# Nanobody Mutations Against DsrE, One Question at a Time

The target is the sulfur reduction protein DsrE from Bacteria.

Target sequence: MSGRMGRQTHFTVGWIIADIESALSRRESSVSPADETLHIDVPVELEEVKVVFSVASLTFEGDMPAVLFHLGIVAADATAWQASSHVVAVFHTNAGHVTLDDQAYNANRHVSTGNPYKPVLADLIAKGVHVELCGATARANGWRNADLIPGTRINRNAMARLTQLVQQGYVKISEA

Starting nanobody sequence: EVQLVESGGGLVQAGGSLRLSCVASGITISNKNMAWYRQPPGNERDWVATIWGFWELYADSVKGRFTVSRDNAKNTLYLQMNSLEPEDTATYYCWDFGKNIWGQGTLVTVSS

Backbone model:
């Protein structure tokens, strides 16, 4: 029994941002006026989004890896602000399997579903997020470039890449 | 104990519509990674759609025709299938990633 993840995801950046605000408005329009509305007391708008995520392991909110959700929010915000966007996610250590295409994922995780993260990662890549796998992690596991979700890049190693990006002015976010 | 029960399958003419339901018990499905897969007769099980947070993602073969959604109050996942084609004939399964649990499936047959 095997499952396949599709290559094309339907996600418009404007729709996600409009969907968050529209979901709040839609809920208000489908709910009586007595409900309280959300007010943002500390608004943020950036002209440049320059961030690298160091992903050593997955931290979950339920079954949702926080990093994938947060990458989605960061990408959506950058588009809503019309900001210049430089978003890099560096998977390493215990999180490298997230970047595997279906066959390699199945072998690594001993499953037959394919990589359940692939649709989200493919969507993020299509939206300009740079998804990278640590070269040291790839070597340690015998993974080659062909084993990864299309569009995933392998860097020299996560530590060198993170150092490089921080020295270039990236804000570093660690999700685990 | 977690259970997923699909329903809503049946025989439909090409161009028709069906809505599949997957009722979950033993878990709350809000904010869960939930998916629909299908297994055509004599073939492997293929991914159809995923709902995860505000993401709704589709296989290319169904994009624009199928819509995944959930009703948190009823703890139910839906697959709205429009413009059905004979190639959509399959047993449809819902899947909970977190527990790696499958429903028993519901058969959809699309006649030409």
């Amino acid at each position: 029994m095997s499952g396949r993840m599709g290559r094309q995801t339907h996600f418009t950046v404007g729709w996600i941002i409009a969907d968050i605000e529209s979901a709040l408005s839609r809920r208000e329009s489908s709910v009586s006026p007595a409900d309280e509305t959300l007010h943002i007391d500390v608004p943020v708008e950036l002209e440049e989004v320059k961030v690298v995520f160091s992903v050593a392991s997955l931290t979950f909110e339920g079954d949702m890896p926080a990093v994938l959700f947060h990458l989605g929010i960061v990408a959506a915000d950058a588009t809503a602000w019309q900001a210049s966007s430089h978003v890099v996610a560096v998977f390493h250590t215990n999180a490298g399997h997230v970047t595997l295409d279906d066959q390699a994922y199945n072998a690594n995780r001993h499953v037959s579903t394919g990589n359940p993260y692939k649709p989200v990662l493919a969507d993020l890549i299509a939206k300009g997020v740079h998804v990278e796998l640590c070269g040291a992690t790839a070597r340690a596991n015998g993974w080659r470039n062909a084993d990864l979700i299309p569009g995933t890049r392998i860097n020299r190693n996560a530590m060198a890449r993170l150092t490089q990006l921080v020295q270039q002015g990236y804000v570093k976010i660690s999700e685990a | 104990e977690v259970q997923l029960v699909e329903s809503g399958g049946g025989l439909v003419q090409a161009g028709g519509s069906l809505r599949l339901s997957c009722v979950a018990s033993g878990i709350t499905i809000s904010n869960k990674n939930m998916a629909w897969y299908r297994q055509p007769p004599g073939n492997e099980r293929d991914w159809v759609a995923t709902i995860w947070g505000f993401w709704e993602l589709y296989a290319d073969s169904v994009k624009g025709r199928f819509t995944v959604s959930r009703d948190n109050a009823k703890n139910t996942l839906y697959l709205q299938m429009n413009s059905l084609e004979p190639e959509d004939t399959a047993t449809y399964y819902c899947w909970d990633f977190g527990k790696n649990i499958w429903g028993q499936g519901t058969l959809v047959t699309v006649s030409s």

Every structure here, and every effect on binding, is a plausible estimate computed by a structure prediction model; none of it has been measured.

## F to N at position 54

What happens when F54, in the nanobody's second binding loop (CDR2), becomes asparagine? In the starting design this phenylalanine packs its aromatic ring against F69 and I73 of the target, both greasy residues.

Computed binding stays about where it was, so the starting design remains the best design so far. The modelled pose shifts, and N54 makes only slight contact with the target's W15. A small polar side chain is a poor match for a greasy patch, so a loss might have been expected. The contacts don't explain why none appears.

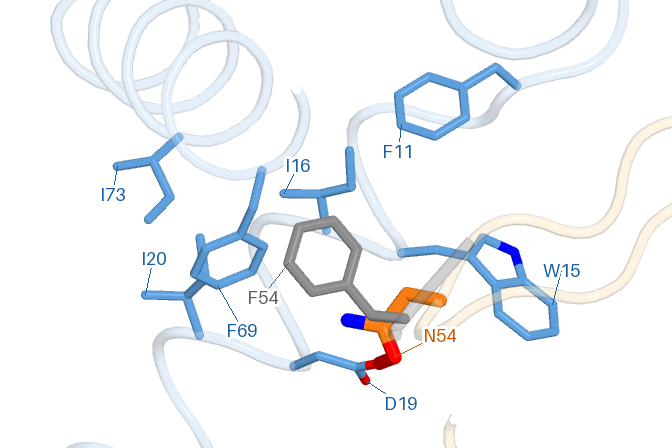
F to N at position 54, with the old side chain in gray, the new one in orange and target residues including W15, F69 and I73 in blue. Each close-up shows one of several predicted models, with close polar atoms joined by dashes; the discussion ignores those that don't recur across predictions.

## F to R at position 97

Could arginine serve in place of F97? This residue sits in CDR3, the third binding loop, where its ring packs on D63, P116 and Y117 of the target.

The mutation is expected to enhance affinity, and the design with R97 becomes the best design so far. In a shifted pose, the R97 side chain hydrogen-bonds to the target's backbone at T113 and G114 while still packing on P116. The nanobody's N100 also gains contact with T113, although W52 loses L68 and W95 loses P116. One likely reason for the gain is that arginine can hydrogen-bond to exposed backbone, which a phenylalanine side chain cannot do.

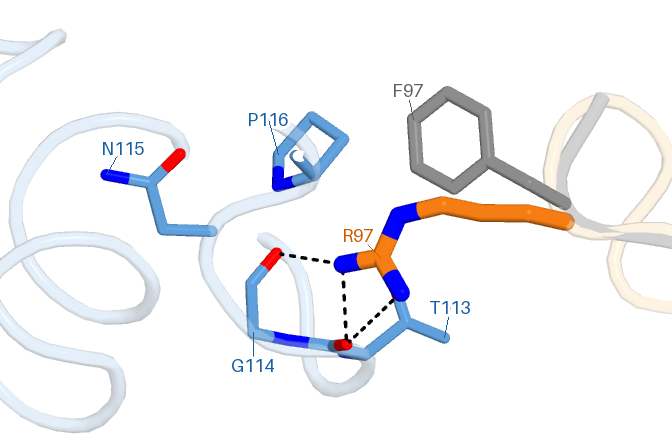
F to R at position 97, with the old binder laid onto the new pose and the target's T113, G114, N115 and P116 drawn.

## N to M at position 33, with F to I at position 54

What if two loops change at once, with N33 in CDR1 becoming methionine and F54 in CDR2 becoming isoleucine? Before the change, N33 hydrogen-bonds through its own backbone to the target's D63, and F54 packs on F69.

Computed binding goes down sharply, and the design with R97 stays the best so far. The model settles on no reliable pose, so there are no new contacts to interpret. Nor can the loss be assigned to either mutation, since the two were made together.

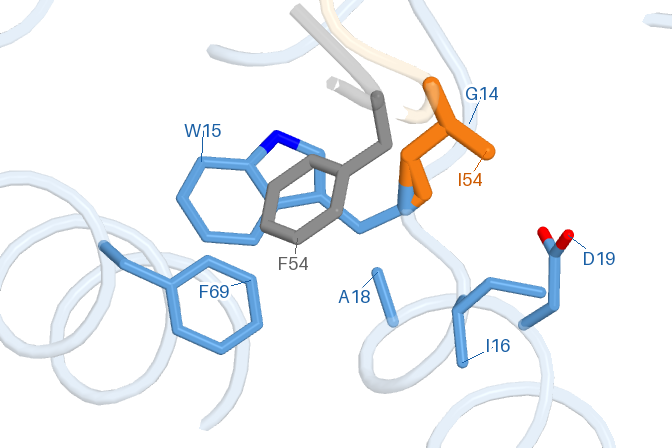
F to I at position 54, shown with target residues including W15, I16 and F69.

## G to R at position 53, with R to H at position 97

Is there something to gain from arginine at position 53 in CDR2, combined with histidine in place of the recent R97? G53 has no side chain and makes no steady contact with the target. R97 hydrogen-bonds to the backbone of T113 and G114 and packs on P116.

This pair is predicted to enhance affinity, and both mutations are kept in the new best design so far. R53 forms a salt bridge with the target's E61 and packs on F69. The H97 side chain hydrogen-bonds to the backbone of D63 and packs on D63, P116 and Y117. The pose shifts too: N33 picks up contacts with M64 and the backbone of P116, while W52 gives up its contacts with D63 and P65. The attraction between arginine and the acidic E61 probably helps, but this design alone can't divide the gain between the two mutations.

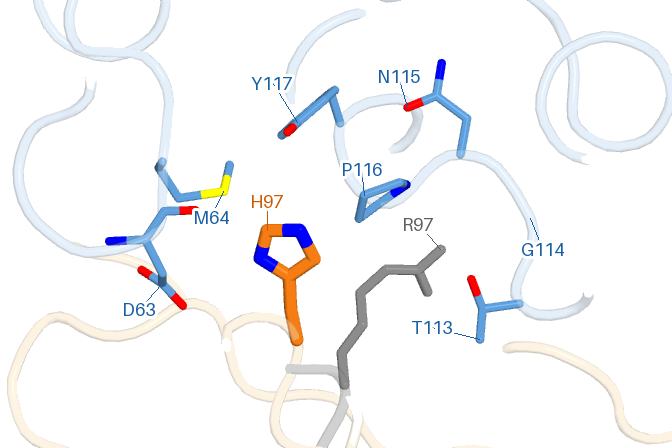
R to H at position 97, with target residues including D63, T113, P116 and Y117.

## T to V at position 50, with F to V at position 54

Would valine suit both T50 and F54 in CDR2? In the best design so far, T50 packs on the target's P119, and F54 packs on W15, F69 and G72.

The two valines together are expected to reduce affinity by a wide margin, so the best design so far is unchanged. No trustworthy pose emerges. Valine is smaller than phenylalanine and has no ring, which may leave the contact around F69 poorly filled, but the model offers no contacts to confirm that, and T50 changed at the same time.

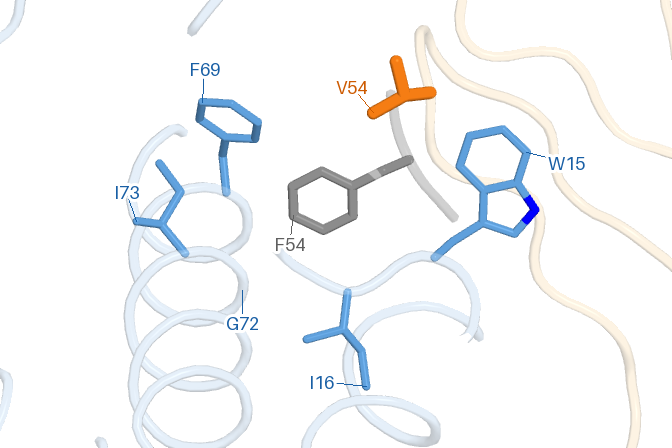
F to V at position 54, with target residues including W15, F69 and G72.

## K to R at position 32

Does it matter which positively charged residue sits at position 32 in CDR1? Here lysine, which packs on the acidic D63 of the target, becomes arginine.

Computed binding goes up, and R32 joins R53 and H97 in the best design so far. The listed contact is the same as before: R32 packs on D63. Both side chains carry a positive charge beside a negative one, so charge alone doesn't separate them, and the contacts don't show where the advantage comes from.

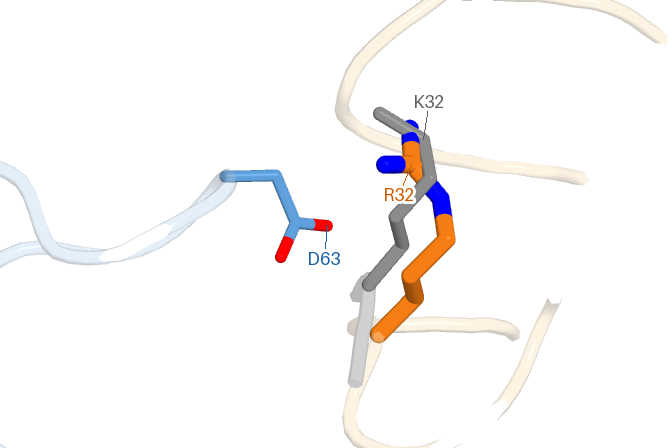
K to R at position 32, beside the target's D63.

## W to Q at position 52, with F to H at position 54

Can two aromatic residues of CDR2 give way to more polar ones, W52 to glutamine and F54 to histidine? W52 packs on M64, L68, F69 and V120 of the target, a broad greasy surface, and F54 packs on F69.

The predicted result is a large loss, and the best design so far stands. The model no longer finds a dependable pose. Swapping bulk and grease for polarity is a plausible cause, though this design can't say whether position 52, position 54 or both are to blame.

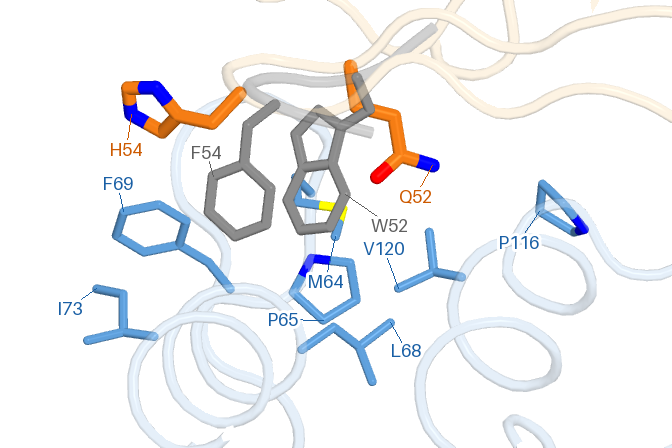
W to Q at position 52 and F to H at position 54, with target residues including M64, L68, F69 and V120.

## R to G at position 53

What does R53 contribute by itself? Returning it to glycine removes the side chain that forms a salt bridge with the target's E61 and packs on F69.

Computed binding falls a long way, so R53 stays in the best design so far. G53 makes no steady contact. Nearby, W52 gains P65 and Y117, but N33 loses M64 and its hydrogen bond to the backbone of P116, and T50 loses P119. Because only this position changed, the result ties a large part of the design's predicted strength to R53, most likely through its charge pairing with E61.

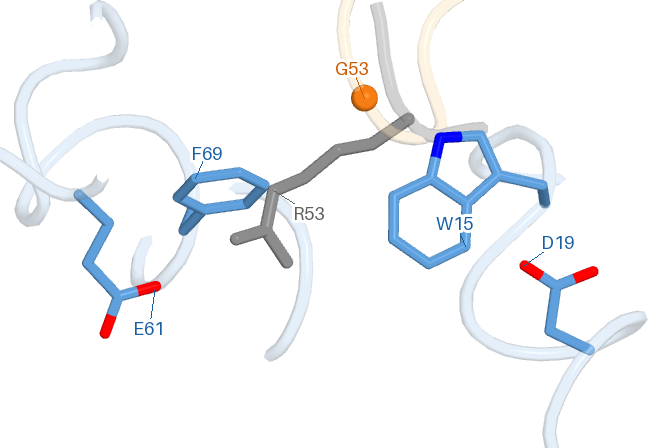
R to G at position 53, with the target's W15, D19, E61 and F69.

## R to I at position 53

If the charge goes but a sizeable side chain stays, is that enough? Isoleucine replaces R53, which bridges to E61 and packs on F69.

It is expected to reduce affinity greatly, and the best design so far keeps its arginine. I53 does pack on the target, against both M64 and F69, and W52 and W55 also gain contacts. Yet the salt bridge is gone, R32 loses D63, and N33 loses M64 and P116. Greasy packing evidently doesn't make up for the lost charge pairing in the model.

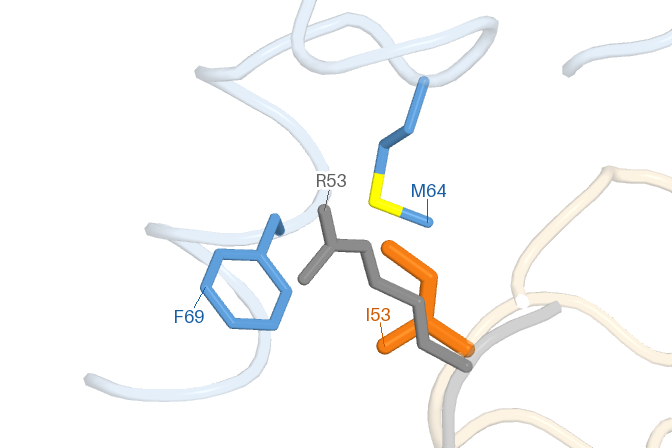
R to I at position 53, with the old binder laid onto the new pose beside the target's M64 and F69.

## R to A at position 53

How does a very small side chain fare at the same position? Alanine would replace the arginine that pairs with E61 and rests on F69.

Once more the computed drop is large, leaving the best design so far as it was. A53 only grazes M64 and F69. The pose shifts, and W52 now hydrogen-bonds to D63 and reaches P65 and Y117, but it loses F69, and N33 loses its contacts with M64 and P116. Alanine can neither pair with E61 nor cover much of F69, which fits the decline.

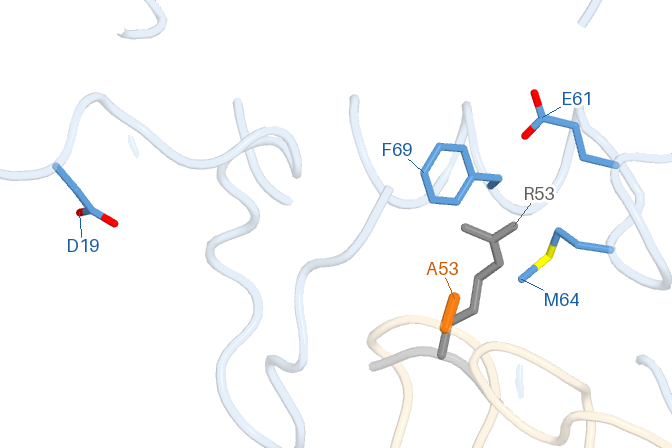
R to A at position 53, with the target's D19, E61, M64 and F69.

## W to Y at position 52, with H to T at position 97

Might a smaller aromatic residue do at position 52 while threonine takes over at position 97? W52 packs on M64, L68, F69 and V120. H97 packs on D63, P116 and Y117, and its side chain hydrogen-bonds to the backbone of D63.

Together these mutations are predicted to weaken binding severely, and neither is adopted. Y52 keeps only M64 out of the four residues. T97 hydrogen-bonds to D63 and packs on P116. R32 even gains a salt bridge with D63 in the shifted pose, without rescuing the design. Tyrosine's smaller ring may cover too little of the greasy surface, but the change at position 97 could share the blame.

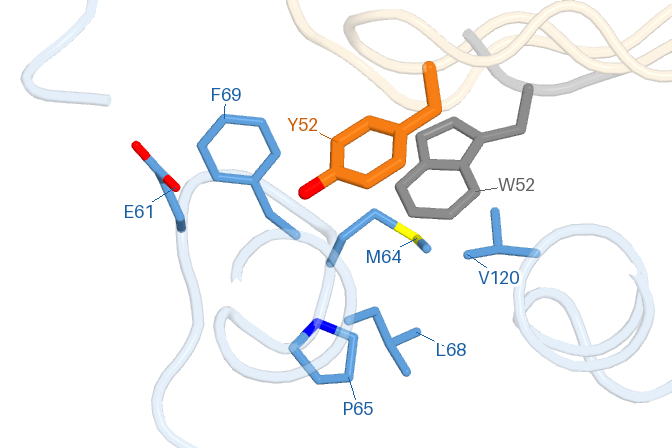
W to Y at position 52, with target residues including M64, L68, F69 and V120.

## R to Y at position 32, with W to Q at position 95

What if R32 in CDR1 becomes tyrosine and W95 in CDR3 becomes glutamine? R32 packs on the target's D63, while W95 packs on T113 and P116.

Computed binding goes down steeply, and the best design so far holds. Y32 still packs on D63, but Q95 hardly meets T113 and no longer packs on P116. The pose shifts, and H97 loses its contacts with D63. Glutamine's lack of an aromatic ring may matter, as may the loss of positive charge beside D63; the pair can't be separated.

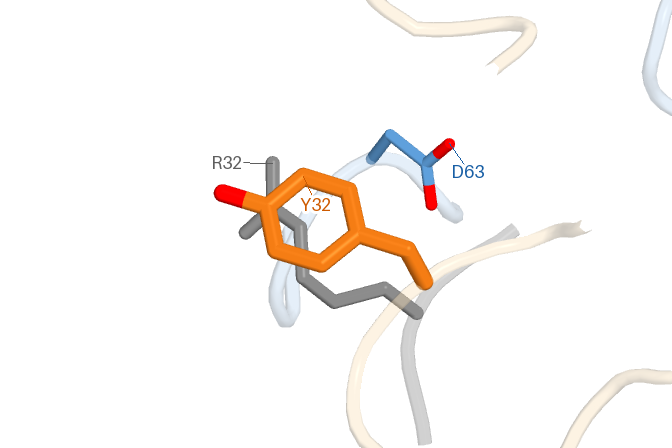
R to Y at position 32, beside the target's D63.

## N to M at position 33, with R to G at position 53

Does methionine at position 33 change the picture when R53 becomes glycine? N33 hydrogen-bonds to D63 through its backbone and to the backbone of P116 through its side chain, and it packs on M64. R53 has its salt bridge with E61 and its packing on F69.

The pair is expected to reduce affinity, though less drastically than glycine at position 53 did alone. The best design so far is unchanged. M33 keeps the backbone hydrogen bond to D63 and packs on P116 and Y117, while G53 makes only faint contact with M64. Methionine's greasy packing may offset some of the loss of arginine, but that is a tentative reading.

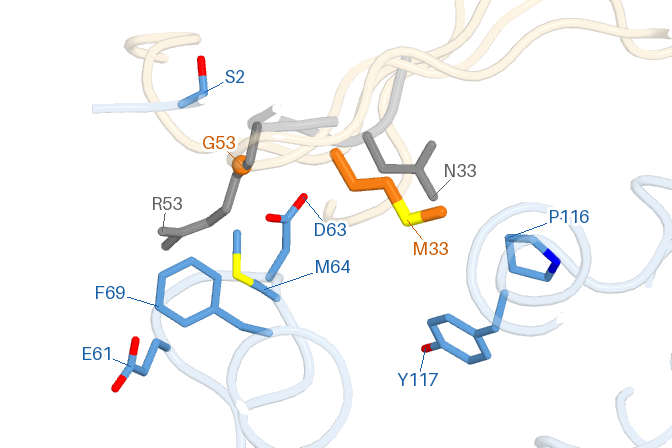
N to M at position 33 and R to G at position 53, with target residues including E61, D63, F69, P116 and Y117.

## R to L at position 53

Would leucine, another greasy side chain, work where R53 pairs with E61 and packs on F69?

The model predicts a large loss, so arginine remains. L53 packs on M64 and F69, and W52 and W55 gain contacts, but R32 loses D63 and N33 loses M64 and P116. As leucine is uncharged, it has no way to replace the salt bridge, which is the likeliest reason for the drop.

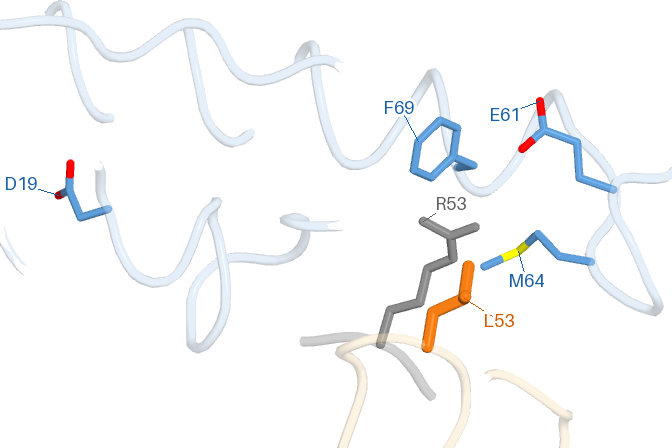
R to L at position 53, with the target's D19, E61, M64 and F69.

## R to K at position 32, with L to V at position 57

What follows from putting lysine back at position 32 while trimming L57 in CDR2 to valine? R32 packs on D63, and L57 packs on P119, V120 and D123.

Computed binding goes down, plainly but not drastically, and both original residues stay. K32 still packs on D63, whereas V57 keeps only P119. Valine's shorter side chain may reach less of the target. However, exchanging lysine for arginine at position 32 had already helped by itself, so reversing it could account for some or all of the loss.

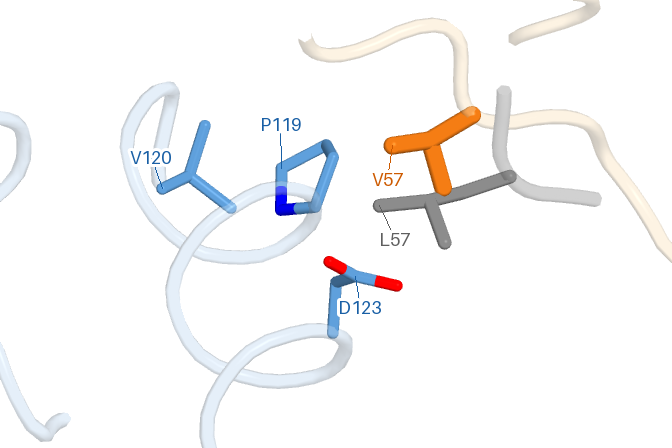
L to V at position 57, with the target's P119, V120 and D123.

## R to A at position 53, with L to M at position 57

Can methionine at position 57 accompany alanine at position 53? L57 packs on P119, V120 and D123, and R53 provides the salt bridge with E61 and contact with F69.

Predicted affinity falls far, and the best design so far is kept. The model gives no pose worth reading. Alanine at position 53 was already very costly alone, so this result says little about whether methionine suits position 57.

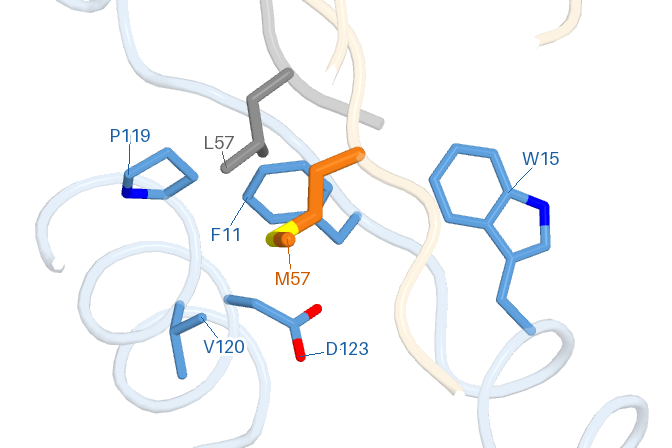
L to M at position 57, with target residues including P119, V120 and D123.

## W to Q at position 52

What is W52 worth when nothing else changes? Its large aromatic side chain packs on M64, L68, F69 and V120, and glutamine would take its place.

This single mutation is expected to reduce affinity severely, so W52 stays. No pose can be relied on, and the replacement's contacts are unknown. Still, the loss now belongs to position 52 alone, and the probable cause is that glutamine is too small and polar to cover that greasy surface.

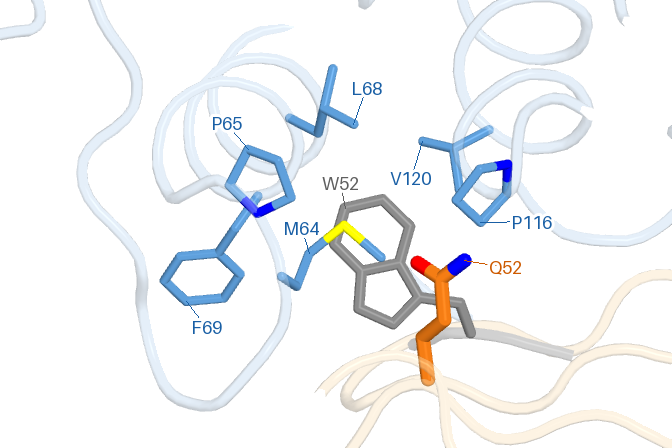
W to Q at position 52, with target residues including M64, L68, F69 and V120.

## R to K at position 32, with W to H at position 55

Could histidine stand in for W55 in CDR2, with lysine again at position 32? W55 packs on F69, G72, V120 and D123 and hydrogen-bonds to D123, while R32 packs on D63.

The computed loss is large, and neither mutation is accepted. The model reaches no firm pose. The step between lysine and arginine at position 32 looked more modest when tested alone, so much of this drop may come from losing the bulky tryptophan, although the two were never separated here.

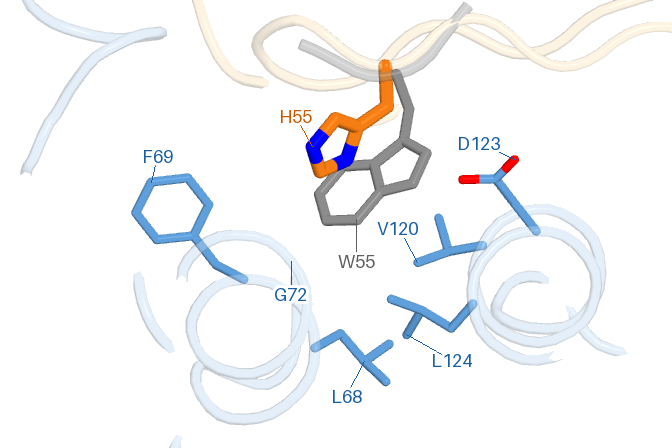
W to H at position 55, with the variant laid onto the earlier design's pose and target residues including F69, G72, V120 and D123.

## R32, R53 and H97 together

Which design comes out ahead overall? It is the one carrying K to R at position 32, G to R at position 53 and F to H at position 97. Its computed binding is far better than the starting design's, though the model is only moderately confident in the interface.

Best design sequence: EVQLVESGGGLVQAGGSLRLSCVASGITISNRNMAWYRQPPGNERDWVATIWRFWELYADSVKGRFTVSRDNAKNTLYLQMNSLEPEDTATYYCWDHGKNIWGQGTLVTVSS

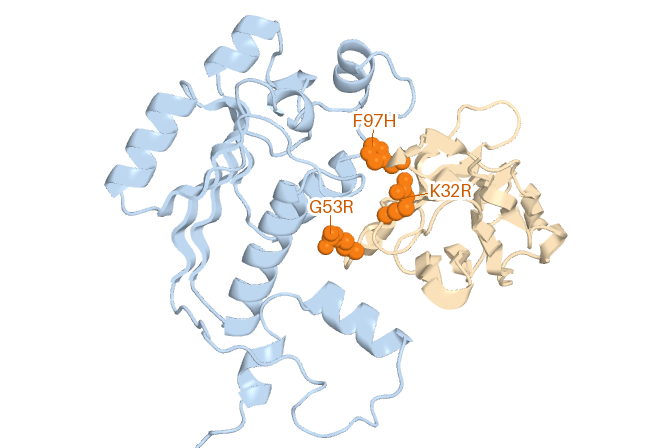
The whole complex, with the target in pale blue, the nanobody in pale orange and the side chains that differ from the start as orange spheres.

## What does DsrE want from a binder?

The predictions favor arginine at position 53 most clearly. It can pair with the target's E61 while packing on F69, and glycine, alanine, isoleucine and leucine each cost a great deal when tested alone. Greasy contact without the charge is not enough there.

Position 52 favors a large aromatic side chain over the target's M64, L68, F69 and V120. Glutamine alone is very costly, and tyrosine also does badly, though alongside another mutation. W55 probably plays a similar role near F69, G72, V120 and D123, but its replacement was tested only in company.

Beside D63, position 32 favors a positive charge, with arginine preferred to lysine for reasons the contacts leave open. At position 97, arginine improves on phenylalanine. Histidine belongs to the best design, but its own share is unproven. A side chain that can both hydrogen-bond and pack seems sensible there.

Other positions call for caution. Asparagine at position 54 was neutral in the starting design, while isoleucine, valine and histidine appeared only in pairs that did poorly. The evidence at positions 33, 50, 57 and 95 is similarly entangled, so keeping N33, T50, L57 and W95 is the safer choice. Above all, the predictions advise against giving up the charge at position 53 or the aromatic bulk at position 52.